Antibody variants against nitrile hydratase subunit beta

Our target is nitrile hydratase subunit beta from Alphaproteobacteria: MNTANPQLEGLYLAVAAINRLLVEKGVLSHEEIQGALQAAERTVLADDKPLAVSTSHQKAIAFPIRLLLLANEASEQGTKCCFEDLAREVGRRT

We start from this antibody Fv, numbered sequentially along each chain: VH: QVQLQQSGPRLVRPSQTLSLTCAISGDSVSTTGIIWSWIRQSPSRGLEWLGRTSYNSKWLNDYAVSVKSRITVNPDTSRNQFTLQLNSVTPEDTALYYCARADDSLSLFSEALDYWGQGTLVTVSS VL: QSALTQPASVSGSPGQSITISCTGTSSAKVRKYDLSWYQQHPDKAPKVLLYEGSKRPSGVSSRFSGSKSGNTASLTISGLQAEDQADYHCSSFRIMSGIVFGGGTKLTVL

Structure prediction before any mutation:
Amino acid sequence: MNTANPQLEGLYLAVAAINRLLVEKGVLSHEEIQGALQAAERTVLADDKPLAVSTSHQKAIAFPIRLLLLANEASEQGTKCCFEDLAREVGRRT
Amino acid sequence: QVQLQQSGPRLVRPSQTLSLTCAISGDSVSTTGIIWSWIRQSPSRGLEWLGRTSYNSKWLNDYAVSVKSRITVNPDTSRNQFTLQLNSVTPEDTALYYCARADDSLSLFSEALDYWGQGTLVTVSS
Amino acid sequence: QSALTQPASVSGSPGQSITISCTGTSSAKVRKYDLSWYQQHPDKAPKVLLYEGSKRPSGVSSRFSGSKSGNTASLTISGLQAEDQADYHCSSFRIMSGIVFGGGTKLTVL
């Protein structure tokens, strides 16, 4: 799955950059960012969603959350990644 | 039970193409959420990941930087297998080659190889 | 040079506990979530023991456990048995690089 909207790609990259800065400044840890994003992911994927929400729709809502989870992990690993690399991995695993 | 059966030549001459096949039983090469990989092992380099293929709405392939210019991994749904093709081999490509499987539903962050082929020792020499 | 450093060998006696380490670099640190451990007997394919640092797949003995402290992950084998004599590999899934393996540790059971 990839985004067809460059403005959304820009937004995801901006949020990832802010998260990195928060870690660099000692405001948050990688674990705290991961925990918050995992809580958001659980909310999106909760079994109590209305029956009209398809699996494909849930994957689309979860995509930015999972992309930011991987961006946070890549930052802690010291791995340099572009948006395309992160998006490919999210798409592979969902 | 998932089983991976490897086949292919065990001797390849320098500059030729190394081709190996991994036949799958108990699973499908196109199962969404499953990742199919090639790994090799040598005394000098240990275990070395080479590349992977997976299907989720489309085929996605990734390759190790060290071999990216020479490697192709191809799924074959009709035969339920996937192949490794490594071009322009040298004696440094001599290794024990494995195919392996990972189930990505276990983790977003890890790629644990839960089933392995039997291994194929490939010698590259004149 | 592997980005994951393991001791070349360790040894122990039956019934003892032993620990095998896997250390990252300062620029490529170990995280439990991307870490796996494999056991490899002579002339056999590796077998996964742990994923996400400490989770055991079905069929893997509870004698195998994993932990992490700082930049070092550890595999601990309790109640050491003769059949535990094997090579042990750590690995890390690295976005862009795929799976990176440590150099391996030969365990000898005396």

Every structure and every effect described here comes from a computational prediction, and none is measured.

In the first round, we change light-chain tyrosine 33 to tryptophan. This variant is predicted to bind about as tightly as the start, which remains the running best. Both rings rest against target Gln34, and tryptophan adds a hydrogen bond to it without evident benefit.

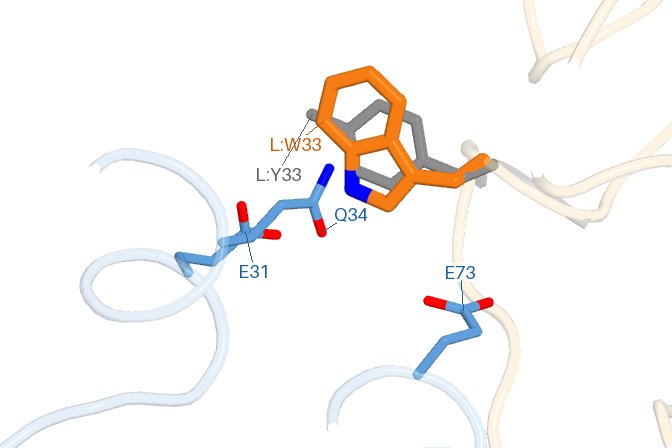
Light-chain tyrosine 33 to tryptophan near target Gln34, with the old side chain gray, the new one orange and target residues blue. Only one of the repeated predictions is pictured each time, with dashes for its possible hydrogen bonds; the text goes by what most predictions agree on, which may be fewer bonds.

Round two changes light-chain arginine 31 to asparagine, arginine 94 to serine and isoleucine 95 to valine. The prediction is a looser binder. Light-chain Arg31 normally forms salt bridges with target Glu73 and Glu76, light-chain Arg94 holds target Gln77, and light-chain Ile95 meets target Leu70, Ala74 and Cys81. The variant cannot be placed reliably, so its contacts are unknown.

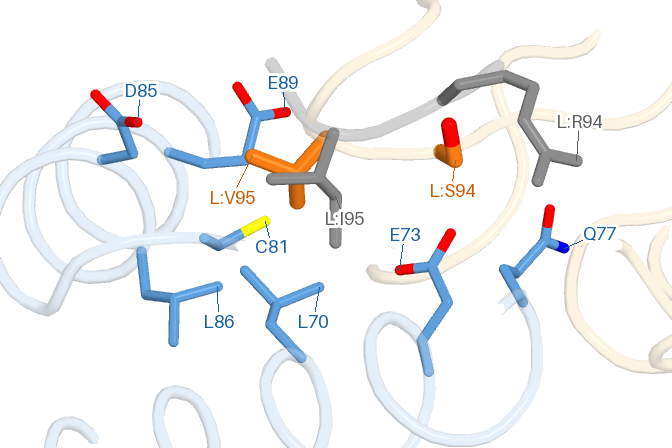
Light-chain arginine 94 to serine and isoleucine 95 to valine, near target Leu70, Gln77 and Cys81.

Round three changes heavy-chain aspartate 104 to alanine, in CDR-H3. This variant is predicted to bind far better and becomes the running best. Both side chains lie against target Arg93, so the contacts hardly explain the gain. Perhaps aspartate, which forms no salt bridge there, pays a cost for shedding water that alanine avoids.

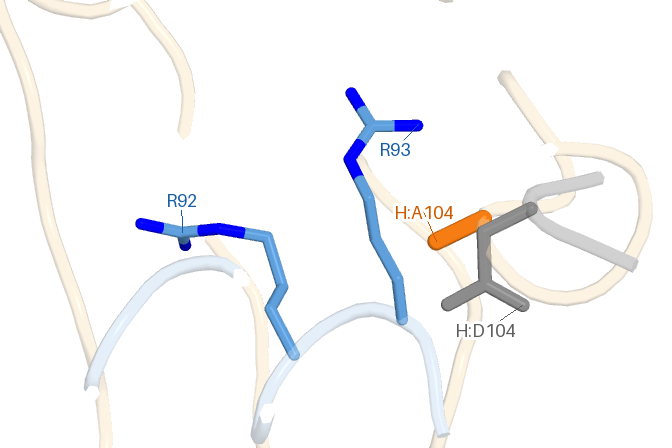
Heavy-chain aspartate 104 to alanine, near target Arg92 and Arg93.

Round four changes heavy-chain serine 54 to glutamine and glutamate 111 to lysine. The pair is expected to make association far less favorable. Glutamine bonds to the backbone of target Arg92 instead of its side chain, while lysine gives up the salt bridge to target Arg93. Reversing a charge beside these arginines is a plausible cause, though it is not tested alone.

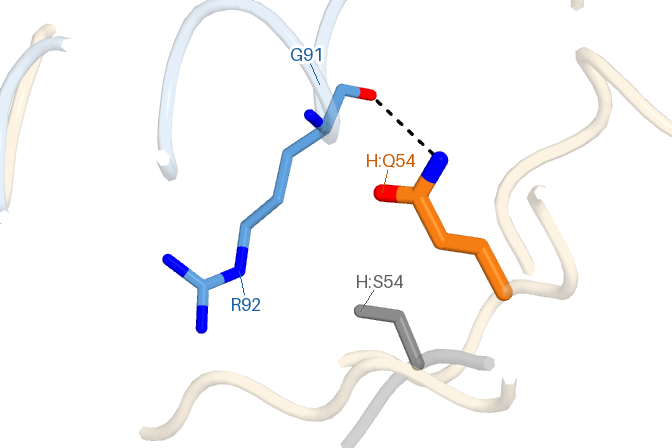
Heavy-chain serine 54 to glutamine, near target Gly91 and Arg92.

Round five combines heavy-chain alanine 104 to proline with light-chain tyrosine 33 to serine and phenylalanine 93 to glycine. The variant is predicted to bind far less tightly. The original residues touch target Arg93, Gln34, and Gln77 with Glu89, respectively. Proline and glycine may disturb their loops, but no dependable arrangement emerges for us to inspect.

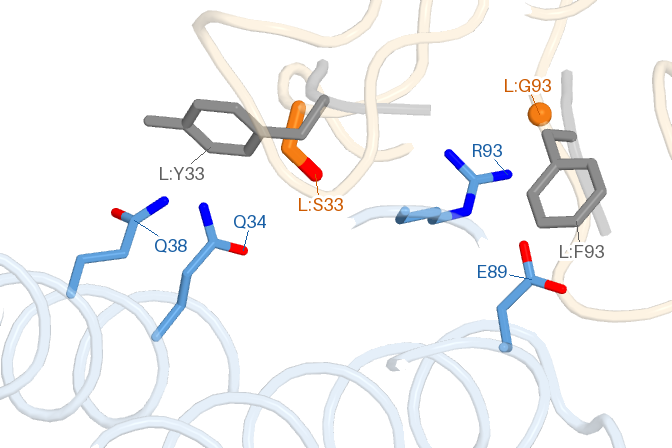
Light-chain tyrosine 33 to serine and phenylalanine 93 to glycine, near target Gln34 and Glu89.

Round six changes light-chain arginine 31 to serine and methionine 96 to lysine. We get a tighter predicted binder, and both mutations carry forward. In CDR-L1, serine replaces the salt bridges to target Glu73 and Glu76 with a hydrogen bond to Glu73. In CDR-L3, lysine lies against target Asp85 as methionine does, but also pairs with its charge. Either mutation could be responsible.

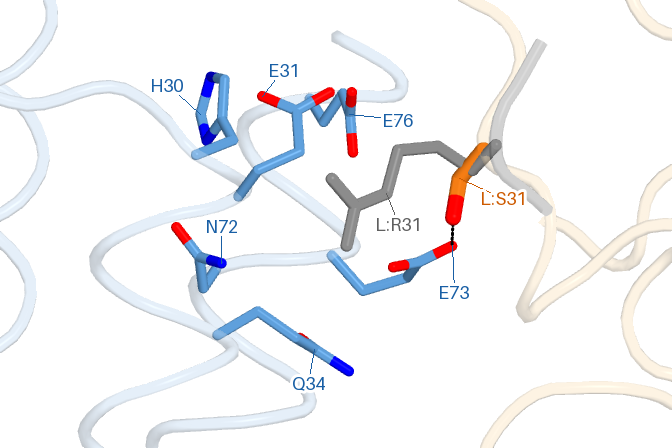
Light-chain arginine 31 to serine, near target Gln34, Glu73 and Glu76.

Round seven changes heavy-chain arginine 52 to aspartate and asparagine 56 to arginine, in CDR-H2. The variant is predicted to bind about as well, so the running best stands. Position 52 loses its salt bridge to target Glu89, while position 56 extends its hydrogen bonding from the backbone of target Gly91 to that of Arg92 and Thr94. These effects may cancel.

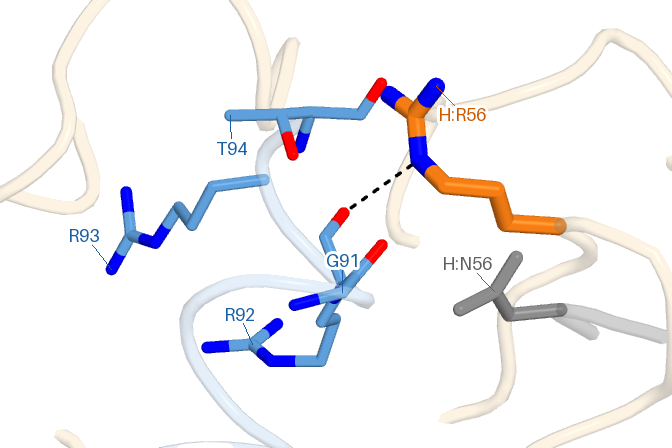
Heavy-chain asparagine 56 to arginine, near target Gly91, Arg92 and Thr94.

Round eight changes light-chain tyrosine 33 to serine, aspartate 34 to serine and arginine 94 to tyrosine. This variant is expected to associate more readily and becomes the running best. Light-chain Ser33 hydrogen-bonds to target Gln34, and light-chain Tyr94 keeps the contact with target Gln77. Light-chain Ser34 replaces a negative charge beside target Glu73 with hydrogen bonds to it. Relief of repulsion is a reasonable explanation, although the credit belongs to the set.

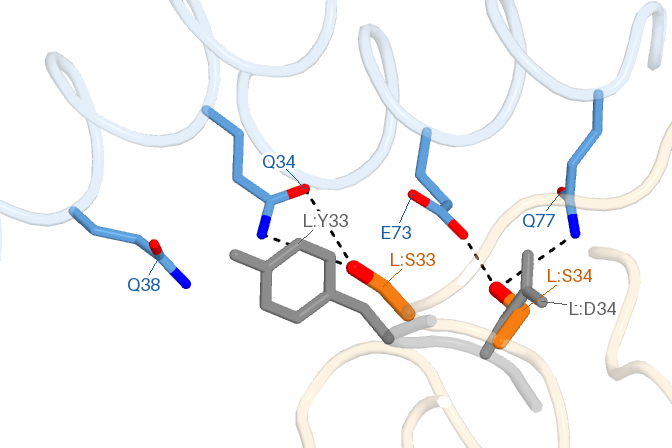
Light-chain tyrosine 33 to serine and aspartate 34 to serine, near target Gln34, Glu73 and Gln77.

Round nine changes light-chain phenylalanine 93 to asparagine. Predicted binding is about as tight, and phenylalanine stays. The ring's contact with target Glu89 disappears, but the residue's backbone still bonds to target Gln77, which may be why the swap is tolerated.

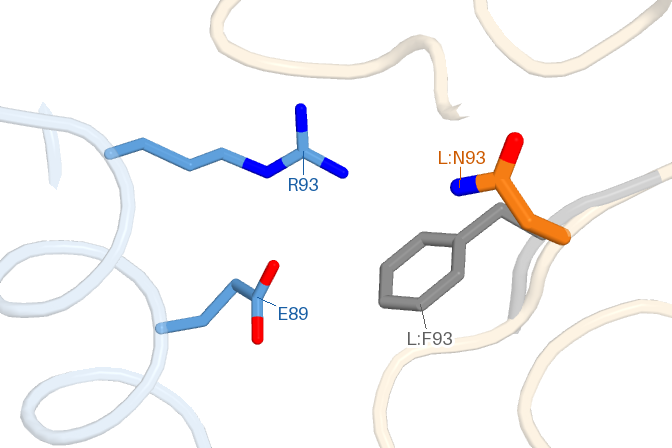
Light-chain phenylalanine 93 to asparagine, near target Glu89 and Arg93.

Round ten changes heavy-chain serine 54 to lysine and asparagine 56 to arginine, plus light-chain serine 34 to glycine. The computed result is a looser binder. Lysine loses the hydrogen bond to target Arg92, and the new arginine approaches the similarly charged target Lys59. Glycine forfeits side-chain bonds to target Glu73 and Gln77. Any of these could contribute.

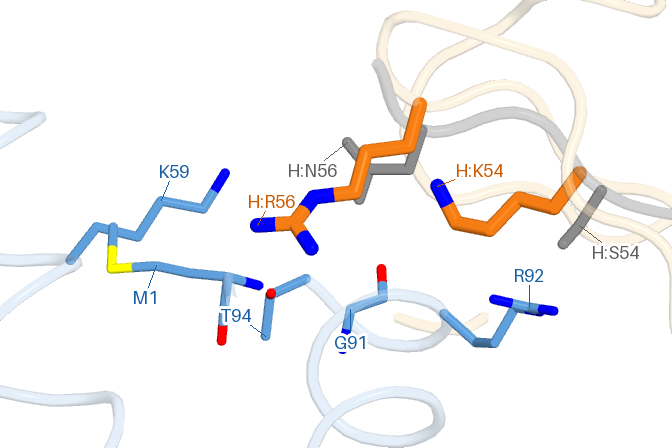
Heavy-chain serine 54 to lysine and asparagine 56 to arginine, near target Lys59, Gly91 and Arg92.

Round eleven changes heavy-chain arginine 52 to glutamine, asparagine 56 to lysine and asparagine 61 to glutamine. The variant is predicted to bind about as well, and we leave it aside. Position 52 loses its bridge to target Glu89, position 56 bonds only to target Thr94, and position 61 keeps its backbone bond to target Arg88. A new salt bridge between heavy-chain Glu111 and target Arg92 may compensate.

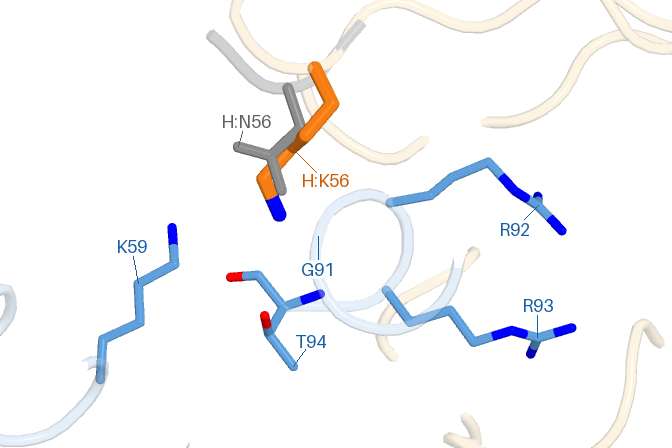
Heavy-chain asparagine 56 to lysine, near target Lys59, Gly91 and Thr94.

Round twelve combines heavy-chain serine 110 to glutamate with light-chain serine 31 to asparagine and serine 33 to glutamine. This variant is expected to associate less readily. Glutamate keeps the backbone bond to target Arg93, and the longer light-chain residues add hydrogen bonds to target Glu76 and Glu73. However, light-chain Ser34 loses its backbone bond to target Glu73, and light-chain Lys68 loses its bridge to target Glu76. Those losses may outweigh the gains.

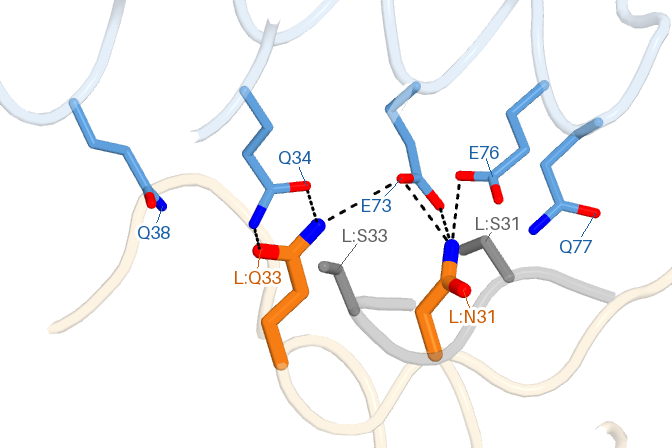
Light-chain serine 31 to asparagine and serine 33 to glutamine, near target Gln34, Glu73 and Glu76.

Round thirteen changes light-chain serine 31 to lysine. The variant is predicted to bind less tightly. Where serine offers a hydrogen bond, lysine forms salt bridges with target Glu73 and Glu76. Yet light-chain Ser34 and Lys68 suffer the same losses as in the previous round, and light-chain Ser33 loses its bond to target Gln34. A longer side chain here seems to compete with its neighbors.

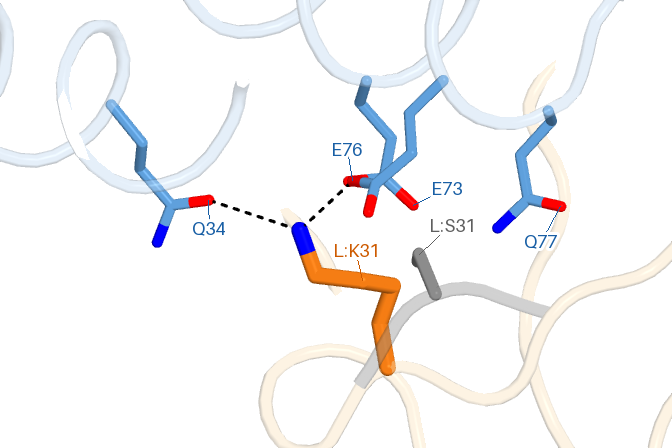
Light-chain serine 31 to lysine, near target Gln34, Glu73 and Glu76.

Round fourteen changes heavy-chain alanine 104 to serine and light-chain alanine 28 to glycine. The prediction is on par with the running best, which we keep. Serine preserves the contact with target Arg93, and light-chain position 28 only grazes target Gln77 either way.

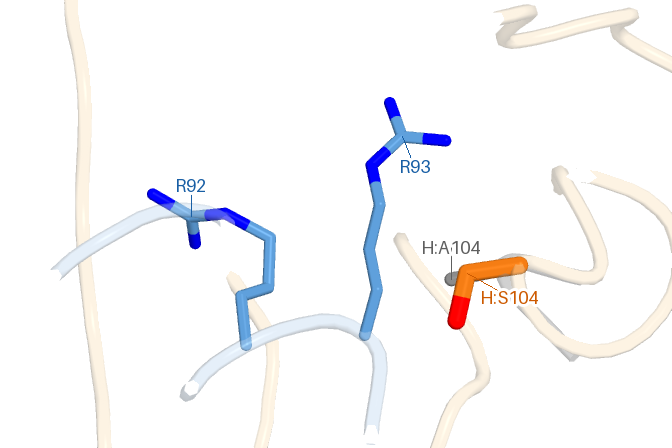
Heavy-chain alanine 104 to serine, near target Arg92 and Arg93.

Round fifteen changes heavy-chain glycine 33 to glutamate and light-chain lysine 96 to arginine. The variant is predicted to bind about as well, and neither mutation is kept. Heavy-chain position 33 remains at the fringe of the interface. Arginine retains the salt bridge to target Asp85 and adds a bond to the backbone of target Lys80, suggesting that either positive residue serves.

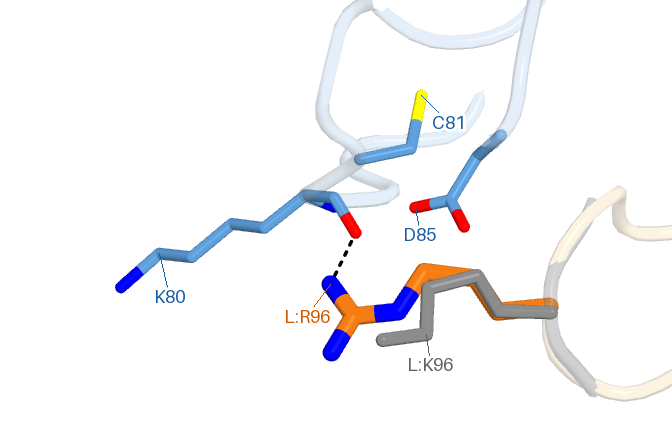
Light-chain lysine 96 to arginine, near target Lys80, Cys81 and Asp85.

Round sixteen changes heavy-chain arginine 52 to tyrosine and light-chain isoleucine 95 to phenylalanine. This variant is expected to associate less readily. Tyrosine still touches target Arg92 but loses the bridge to target Glu89. Phenylalanine leaves target Leu70 and spreads toward target Ala74, Thr79 and Leu86. Earlier variants tolerate losing heavy-chain Arg52, so the bulk of either new ring is a likelier cause.

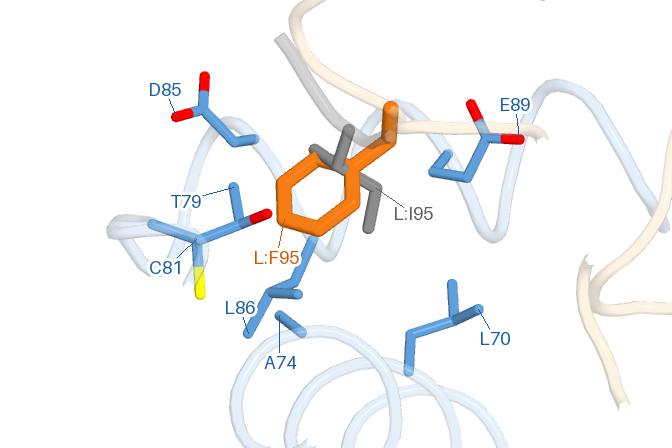
Light-chain isoleucine 95 to phenylalanine, near target Leu70, Ala74, Cys81 and Leu86.

The best design overall comes from round eight and is predicted to bind far better than the start. It carries heavy-chain Ala104 and light-chain Ser31, Ser33, Ser34, Tyr94 and Lys96: VH: QVQLQQSGPRLVRPSQTLSLTCAISGDSVSTTGIIWSWIRQSPSRGLEWLGRTSYNSKWLNDYAVSVKSRITVNPDTSRNQFTLQLNSVTPEDTALYYCARADASLSLFSEALDYWGQGTLVTVSS VL: QSALTQPASVSGSPGQSITISCTGTSSAKVSKSSLSWYQQHPDKAPKVLLYEGSKRPSGVSSRFSGSKSGNTASLTISGLQAEDQADYHCSSFYIKSGIVFGGGTKLTVL

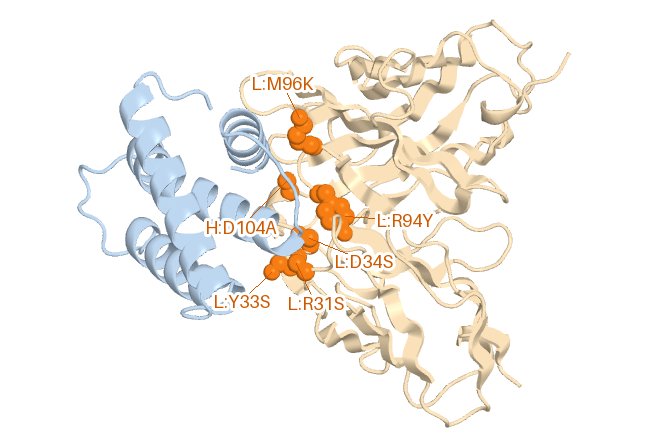
The final complex, with the target pale blue, the binder pale orange and side chains that differ from the start as orange spheres.

So what does this target want? Around target Arg88, Arg92 and Arg93, the predictions favor keeping the acidic heavy-chain Asp62 and Glu111 and the hydrogen-bonding heavy-chain Ser54. The clearest preference is for a small, neutral residue at heavy-chain position 104. Heavy-chain Leu108 and Phe109 and light-chain Ile95 cover the hydrophobic patch around target Leu70, although the first two, like heavy-chain Asp62, are never varied.

Facing target Gln34, Glu73 and Glu76, the predictions favor small polar side chains at light-chain positions 31, 33 and 34. Facing target Asp85, they favor a positive residue at light-chain position 96. They argue against aspartate at heavy-chain 104 and lysine at light-chain 31. More tentatively, because those mutations come in groups, they also argue against a long side chain at heavy-chain 54, a positive charge at heavy-chain 111, an acid at light-chain 34 and a large ring at light-chain 95.